# Editing an antibody Fv against Fe2+ transport system protein A

The target is Fe2+ transport system protein A from Methylacidiphilum.

Target sequence: MTEEKKGRAERKTAISLAEAGIGSIFYVHSIEGSAVECHRLRELGFCEKAEVVKLAHGAMTVCLVCGSKLGLNKGLAKRIFVTSAKKDSAL

Starting Fv, with heavy and light chains each numbered sequentially: VH: QVQLVQSGAEVKKPGASVKVSCKASGYTFRVDFMNWVRQAPGQGLEWMGEILWSKGKPYYDEKFQGRVTMTRDTSISTAYMELSRLRSDDTAVYYCARQIYIEDESYIYWGQGTTVTVSS VL: DIQMTQSPSFLSASVGDRVTITCRASQSINSELAWYQQKPEKAPKRLIYKASSLESGVPSRFSGSGSGTEFTLTISSLQPEDFATYYCQQDSSMTWTFGQGTKLEIK

Modelled complex:
Amino acid sequence: MTEEKKGRAERKTAISLAEAGIGSIFYVHSIEGSAVECHRLRELGFCEKAEVVKLAHGAMTVCLVCGSKLGLNKGLAKRIFVTSAKKDSAL
Amino acid sequence: QVQLVQSGAEVKKPGASVKVSCKASGYTFRVDFMNWVRQAPGQGLEWMGEILWSKGKPYYDEKFQGRVTMTRDTSISTAYMELSRLRSDDTAVYYCARQIYIEDESYIYWGQGTTVTVSS
Amino acid sequence: DIQMTQSPSFLSASVGDRVTITCRASQSINSELAWYQQKPEKAPKRLIYKASSLESGVPSRFSGSGSGTEFTLTISSLQPEDFATYYCQQDSSMTWTFGQGTKLEIK
């Protein structure tokens, strides 16, 4: 409950996984959907702050999350919101 | 510079197993997959599966599920593909192909290939 | 399960010719398509990725176009080193799928 409400408020500064760039590291911010859908996505690894990398968006949105490569339909990818990884540009 | 060097040619009998190695040079990367692709004589390219370098977690093409095992050893920067219960139609050149994802790009590097011949 | 179909399977052409190879996907892959060149006894070499982006070091006579289900590779003026087999490849799902190949031979 609190995590979902916090996630919705902060979603305005995040982008959906459907919009995310391929190959960059993102972190799960929030998930939009029914309680059942959100629970299932969290079981797949889409928990708050989980690391996500988008690998392709063609026939599917293909991503890497919690060490697993997953194919999501593009509608589902629009409901997962992510923030960009903090980049150390002083490298 | 990324280079992939594969183990040498193998001759096997039907029913045996083969394990091909692929040694990677250069840095390891956060999102780094080793793919395996084979090519039978006179035929096209056939993807077999991949392994995620960081976790050692494989994903296999359905056709090879149950016969292929992909592993890697980070201490010697080497990936392995083992194919069991070999048949004559497994005769092919086997390639490793490393796919690396960095900043909205992917890069791909190929090994030189390993010829595996399965004959009675 | 995405099928990739190339056309033609064989192409005979002369140095200096403009050639076009077509690839069709069984379902939309947006622009997640690559083109490979393979010479005899050699590993495949990626020429184009994301349908139209040229790999570093690949000559500008190579170009790719298309999106969705229809894609083309064009070589604007064939050179002797371009005679090879060409494959399209999708990377838009959980697997890689290659087209069956197009062998480009000298006429």
């Amino acid at each position: 409950m609190t995590e979902e409400k916090k996630g919705r408020a902060e979603r305005k500064t995040a982008i959906s996984l459907a919009e995310a760039g391929i190959g960059s590291i993102f972190y799960v911010h929030s998930i939009e959907g029914s309680a059942v859908e959100c629970h299932r996505l969290r079981e797949l690894g889409f928990c708050e702050k989980a690391e996500v990398v988008k690998l392709a968006h063609g026939a599917m949105t293909v991503c890497l999350v919690c060490g697993s490569k997953l194919g999501l339909n593009k509608g589902l990818a629009k409901r997962i919101f992510v923030t960009s990884a903090k980049k150390d540009s002083a490298l | 510079q990324v280079q992939l060097v594969q183990s040498g040619a193998e001759v096997k009998k039907p029913g045996a197993s083969v394990k091909v190695s692929c040694k990677a040079s250069g840095y390891t990367f956060r999102v780094d997959f080793m793919n395996w692709v084979r090519q039978a004589p006179g035929q096209g390219l056939e993807w077999m599966g991949e392994i995620l370098w960081s976790k050692g977690k494989p994903y296999y093409d359905e056709k090879f599920q149950g016969r292929v095992t992909m592993t890697r050893d980070t201490s010697i920067s080497t990936a392995y593909m083992e194919l069991s219960r070999l048949r004559s139609d497994d005769t092919a050149v086997y390639y490793c192909a490393r796919q690396i994802y960095i900043e909205d790009e992917s890069y791909i590097y190929w090994g030189q290939g390993t010829t595996v011949t399965v004959s009675s | 399960d995405i099928q990739m179909t190339q056309s033609p399977s064989f192409l005979s052409a002369s140095v200096g010719d403009r050639v076009t190879i077509t690839c069709r996907a069984s379902q939309s892959i947006n622009s997640e398509l690559a083109w490979y060149q393979q010479k005899p006894e050699k590993a495949p070499k990626r020429l184009i990725y994301k349908a139209s982006s040229l790999e570093s070091g690949v000559p500008s006579r190579f170009s790719g176009s298309g999106s969705g289900t229809e894609f083309t590779l064009t070589i604007s003026s064939l050179q002797p080193e371009d005679f090879a087999t060409y494959y399209c490849q999708q990377d838009s799902s959980m697997t890689w799928t290659f087209g069956q190949g197009t062998k480009l031979e000298i006429k």

All structures and binding effects here come from computation, not measurement.

## Round 1

The edit is heavy lysine 57 to glutamine, in CDR-H2, where the lysine hydrogen-bonds to target Ser68. If it is introduced, the predicted verdict for binding is essentially no change.

Gln57 gives up that bond and only grazes target Gly67, while heavy Phe33 picks up contact with target Lys69. The lost bond seems dispensable, and the starting design remains the current lead.

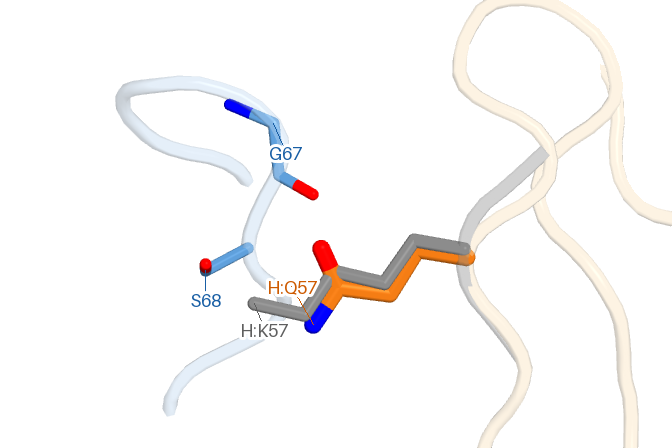
Heavy lysine 57 to glutamine near target Gly67 and Ser68, with the old side chain gray, the new one orange and target residues blue. Only one of the repeated predictions is pictured each time, with dashes for its possible hydrogen bonds; a bond that most other predictions lack is treated as absent in the text.

## Round 2

Light methionine 94 to phenylalanine alters a CDR-L3 residue lying against the target strand at Lys69, Leu70 and Gly71. Swapped into the current lead, it impairs predicted binding and is dropped.

Phe94 cannot be placed reliably, so its contacts are unknown. A flexible methionine may follow this strand in a way that a rigid ring cannot.

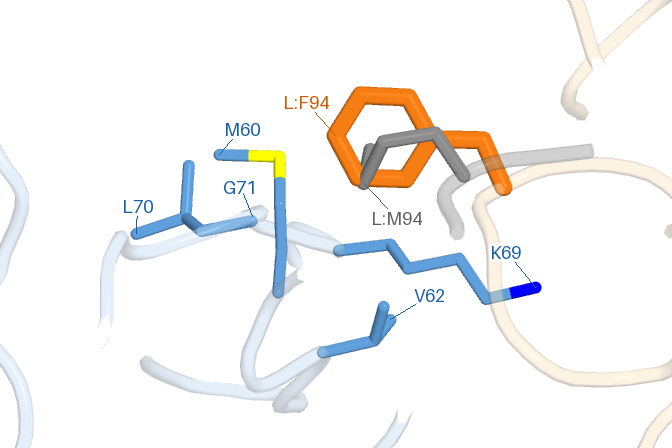
Light methionine 94 to phenylalanine, with target Met60, Val62 and Lys69 through Gly71.

## Round 3

Light glutamine 27 to arginine changes a CDR-L1 residue that just brushes target Ala59. Carrying it, the modelled complex appears about as stable as the current lead, which stays unchanged.

Arg27 makes no lasting contact with the target, so the added charge probably finds no partner at this edge.

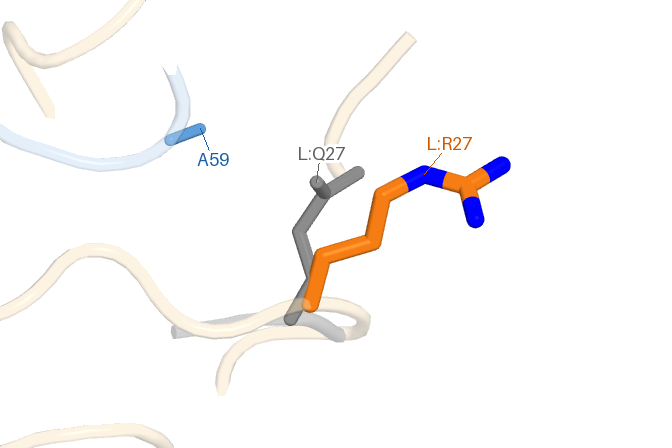
Light glutamine 27 to arginine, beside target Ala59.

## Round 4

Heavy arginine 30 to asparagine comes with light methionine 94 to tyrosine. The arginine, in CDR-H1, rests on target Ile25 and forms a salt bridge with target Glu51; the methionine covers target Lys69 through Gly71. This variant's predicted affinity falls sharply, and neither edit is kept.

The placement of both new residues is uncertain. Asparagine cannot form a salt bridge and tyrosine may fit the strand poorly, but their effects cannot be separated here.

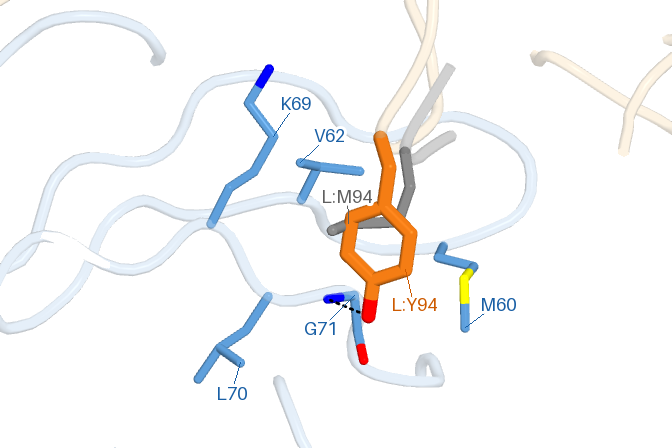
Light methionine 94 to tyrosine, with target Met60, Val62 and Lys69 through Gly71.

## Round 5

Consider heavy leucine 52 to tyrosine together with heavy aspartate 104 to asparagine. The CDR-H2 leucine touches target Leu64 and Gly67, while the CDR-H3 aspartate hydrogen-bonds to target Ser24 and, backbone to backbone, to target Ile22. The pair helps predicted binding, and both edits enter the current lead.

Tyr52 keeps the same partners. Asn104 retains the backbone pairing and trades the Ser24 bond for another to the Ile22 backbone, and heavy Phe33 gains contact with target Lys69. A broader ring may cover the surface better, and an amide can donate a hydrogen bond where a carboxylate cannot. Either edit could account for the gain.

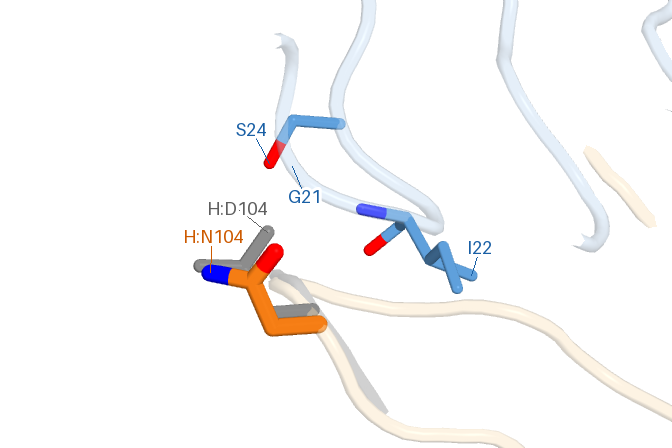
Heavy aspartate 104 to asparagine, with target Gly21, Ile22 and Ser24.

## Round 6

Light serine 92 to arginine falls in CDR-L3, where the serine sits against target Gly58 and shares backbone hydrogen bonds with target Ala59 and Met60. This variant loses a great deal of predicted affinity and is set aside.

No dependable position emerges for Arg92. Where two backbones approach so closely, there is probably little room for a long side chain.

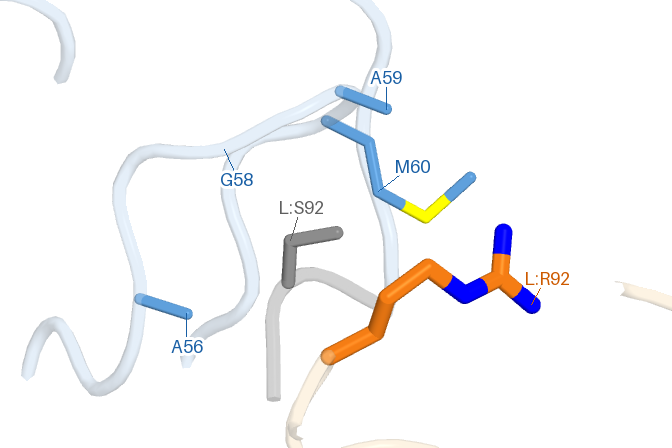
Light serine 92 to arginine, with target Ala56, Gly58, Ala59 and Met60.

## Round 7

Heavy arginine 30 to leucine is paired with light isoleucine 29 to valine. The arginine contacts target Ile25 and Glu51, while the CDR-L1 isoleucine skims target Gly58 and Ala59. If both are introduced, the computed verdict is weaker binding, so the current lead stands.

Leu30 still rests on Ile25 but has no salt bridge to Glu51, and Val29 skims the same residues as before. The lost charge pair is a plausible cause, although the valine may also contribute.

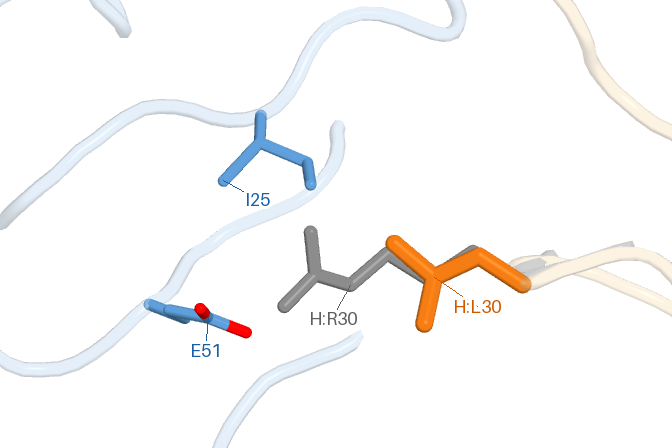
Heavy arginine 30 to leucine, with target Ile25 and Glu51.

## Round 8

The edits are heavy isoleucine 102 to valine, in CDR-H3, and light serine 93 to threonine, in CDR-L3. The isoleucine hardly reaches target Gly23, and the serine only grazes target Met60 and Val62. Swapped into the current lead, they boost predicted binding and are carried forward.

Thr93 now sits against Met60, while Val102 lightly brushes target Ile22 and Gly23. Light Ile2 gains contact with target Ala59, and light Ser92 loses its backbone-to-backbone bond with that residue. Threonine's extra methyl group plausibly suits the nonpolar methionine, though neither edit is tested alone.

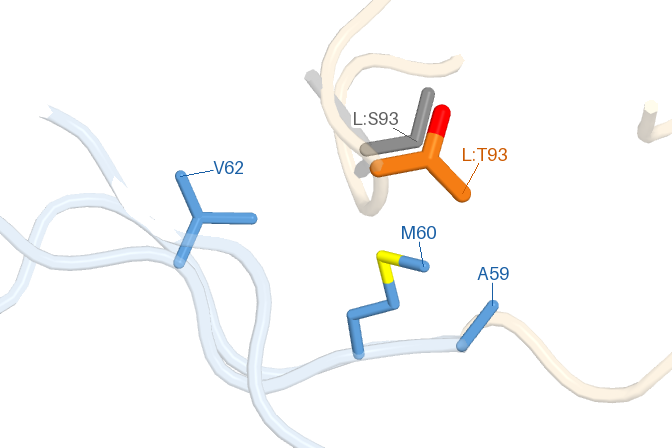
Light serine 93 to threonine, with target Ala59, Met60 and Val62.

## Round 9

Heavy glutamate 50 to aspartate accompanies light asparagine 30 to phenylalanine. The CDR-H2 glutamate lies against target Lys69 in a salt bridge. The CDR-L1 asparagine touches target Gly58 and hydrogen-bonds to the target's Lys74 and His57 backbone. Carrying both edits, the modelled complex appears less stable than the current lead, so neither stays.

Asp50 keeps the salt bridge without the packing, and Phe30 leans on Gly58 and Lys74 without the hydrogen bonds. Light Met94 gains a backbone hydrogen bond to Lys69, and light Ile2 leaves target Ala59. Shorter reach, lost polar bonds or both may explain the decline.

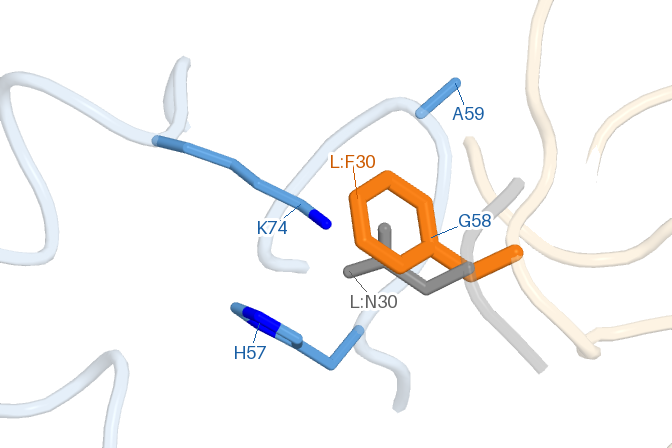
Light asparagine 30 to phenylalanine, with target His57, Gly58, Ala59 and Lys74.

## Round 10

This round combines heavy lysine 57 to threonine with heavy tyrosine 101 to leucine. In the current lead, the lysine only brushes target Ser68, and the CDR-H3 tyrosine rests on target Leu55. The variant's predicted affinity decreases, and it is dropped.

Thr57 has no persistent target contact, while Leu101 still meets Leu55. Since heavy position 57 tolerates glutamine, suspicion falls on the loss of the broad aromatic ring, but the contacts do not settle the question.

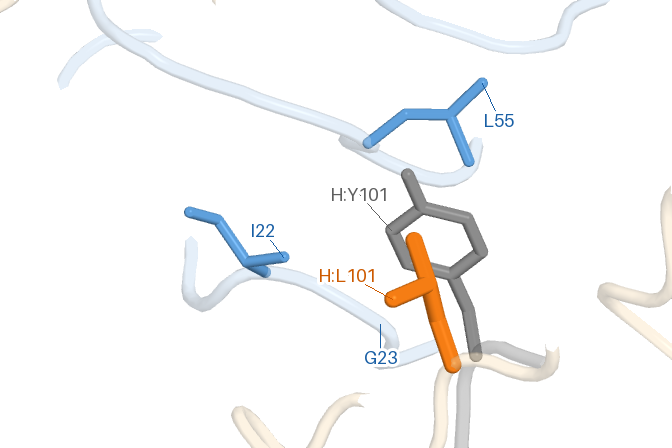
Heavy tyrosine 101 to leucine, with target Ile22, Gly23 and Leu55.

## Round 11

Let's look at light serine 53 to threonine with light methionine 94 to glycine. The CDR-L2 serine makes no regular target contact, whereas the methionine spans target Lys69 through Gly71. The pair badly hurts predicted binding and is discarded.

Thr53 stays out of contact, and Gly94 offers only a backbone hydrogen bond to Lys69. Light Asn30 gains a bond to the backbone of target Gly58, while light Ile2 loses target Ala59. Stripping the side chain from the strand is the likeliest cause.

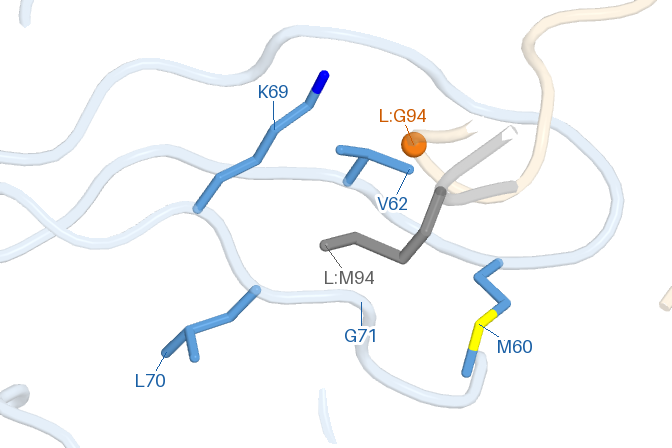
Light methionine 94 to glycine, with target Met60, Val62 and Lys69 through Gly71.

## Round 12

Light threonine 93 to arginine replaces the CDR-L3 residue nestled against target Met60. The variant suffers a large loss of predicted affinity, so threonine stays.

Arg93 has no trustworthy placement. A long, charged side chain presumably suits this nonpolar spot less well than compact serine or threonine.

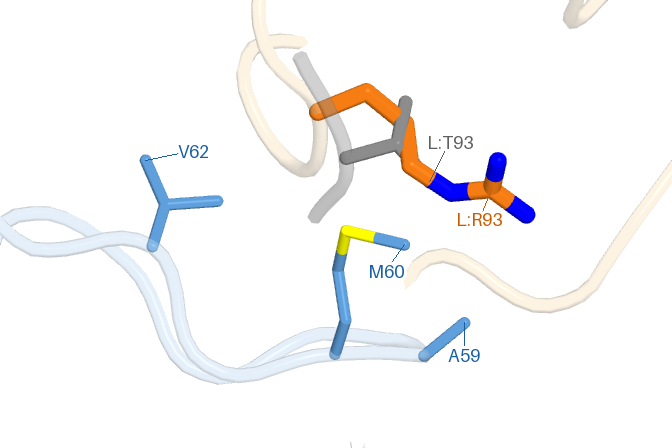
Light threonine 93 to arginine, with target Ala59, Met60 and Val62.

## Round 13

The edit is light serine 92 to glutamine. The serine touches target Gly58 and hydrogen-bonds to the backbone of target Ala59 and Met60. If glutamine is introduced, the predicted verdict is severe impairment, and serine is retained.

Gln92 cannot be positioned with confidence. Both neutral glutamine and charged arginine fare poorly here, which suggests that size matters more than charge.

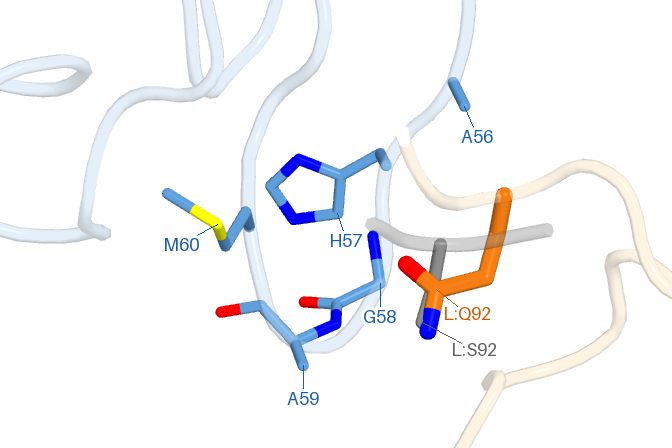
Light serine 92 to glutamine, with target Ala56 through Met60.

## Round 14

Heavy glutamate 103 to proline changes a CDR-H3 residue that skims the target loop at Ile22, Gly23 and Ser24. Swapped into the current lead, it improves predicted binding and is kept.

Pro103 skims the same residues, and light Ile2 loses contact with target Ala59, so the contacts do not explain the gain. Proline restricts the backbone and may hold CDR-H3 in a shape suited to binding.

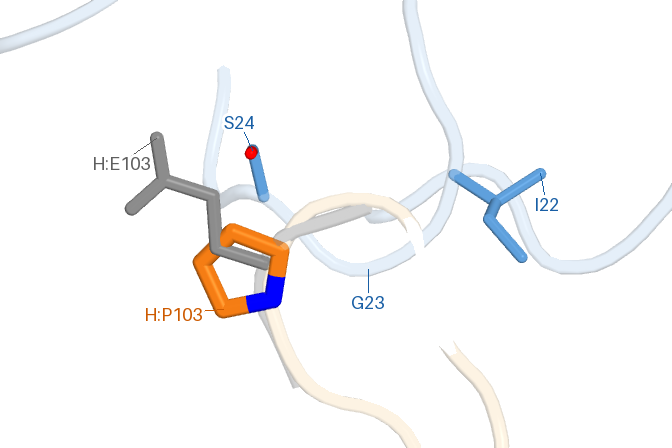
Heavy glutamate 103 to proline, with target Ile22, Gly23 and Ser24.

## Round 15

Heavy tyrosine 101 to tryptophan comes with light asparagine 30 to glutamine. The tyrosine rests on target Leu55; the asparagine touches target Gly58 and bonds to the target's Lys74 and His57 backbone. Carrying both, the modelled complex appears about as stable as the current lead, which is left as it is.

Trp101 keeps the Leu55 contact and adds a hydrogen bond to its backbone. Gln30 still touches Gly58 but loses the hydrogen bonds. A gain may offset a loss, or both edits may matter little.

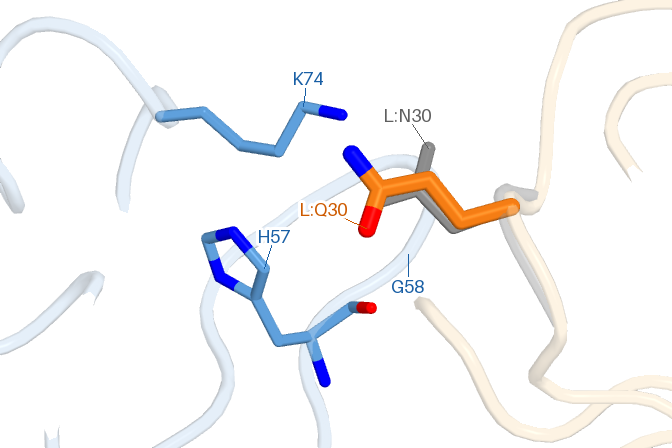
Light asparagine 30 to glutamine, with target His57, Gly58 and Lys74.

## Round 16

Heavy asparagine 104 to phenylalanine is combined with light methionine 94 to isoleucine. The asparagine pairs its backbone with that of target Ile22, and the methionine lies along target Lys69 through Gly71. The variant's computed affinity drops steeply, and both edits are left behind.

Phe104 preserves the backbone bond. Ile94 reaches Lys69 and Leu70 but not Gly71, and heavy Lys55 comes away from target Gly67. Shorter, branched isoleucine may cover the strand poorly, although the phenylalanine could share the blame.

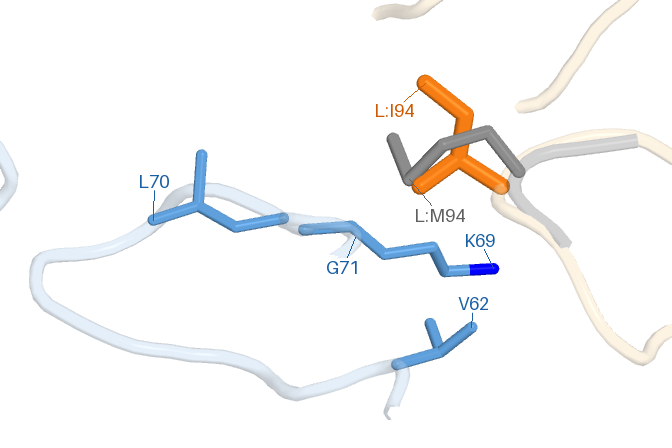
Light methionine 94 to isoleucine, with target Val62 and Lys69 through Gly71.

## Round 17

Now take light methionine 94 to tyrosine by itself, again replacing the side chain that covers target Lys69 through Gly71. It greatly hurts predicted binding and is not adopted.

Tyr94 meets target Met60, Lys69 and Gly71 but misses Leu70, and heavy Lys55 loses target Gly67. The ring may force a poorer fit despite its new contact. This suggests that tyrosine alone could account for much of the loss in round 4.

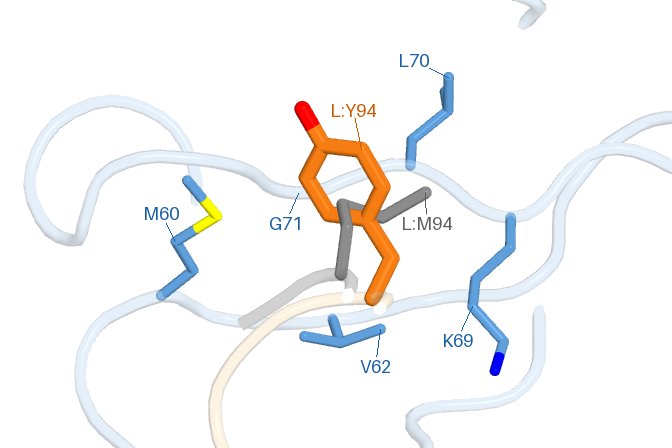
Light methionine 94 to tyrosine, with target Met60, Val62 and Lys69 through Gly71.

## The resulting design

The best design is the one from round 14. It carries heavy Tyr52, Val102, Pro103 and Asn104, along with light Thr93. Its predicted binding is far better than that of the start, and its interface is modelled with moderate confidence.

Final sequence: VH: QVQLVQSGAEVKKPGASVKVSCKASGYTFRVDFMNWVRQAPGQGLEWMGEIYWSKGKPYYDEKFQGRVTMTRDTSISTAYMELSRLRSDDTAVYYCARQIYVPNESYIYWGQGTTVTVSS VL: DIQMTQSPSFLSASVGDRVTITCRASQSINSELAWYQQKPEKAPKRLIYKASSLESGVPSRFSGSGSGTEFTLTISSLQPEDFATYYCQQDSTMTWTFGQGTKLEIK

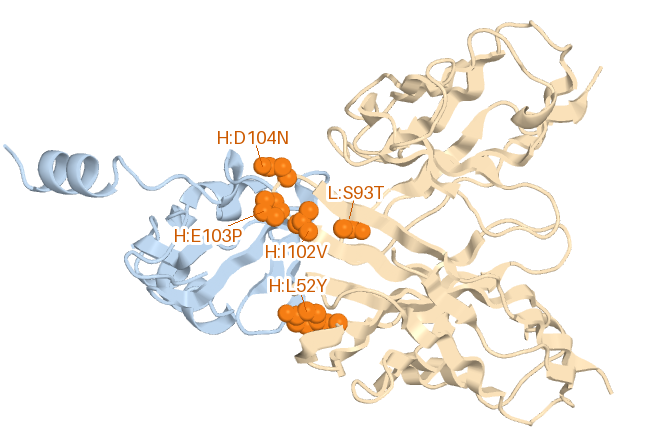
The whole final complex, with the target pale blue, the binder pale orange and side chains that differ from the start as orange spheres.

## What this target wants from a binder

The predictions are most demanding in CDR-L3. They favor a small serine at light 92 against the target's Gly58 to Met60 loop, a compact threonine at light 93 beside Met60, and a flexible, unbranched methionine at light 94 along target Lys69 through Gly71.

Less certainly, because the evidence comes from paired edits, they favor heavy Glu50 against target Lys69, heavy Arg30 near target Ile25, and an amide at light 30. Aromatic rings appear to suit heavy 52 and 101, over target Leu64 and Leu55 respectively. Beside the target's Ile22 to Ser24 loop, heavy Pro103 is favored in its own right, while Val102 and Asn104 each belong to a favorable pair. Heavy 57 and light 27 tolerate at least some change.

Above all, the predictions favor avoiding long side chains at light 92, arginine at light 93, and aromatic rings or, probably, shorter side chains at light 94.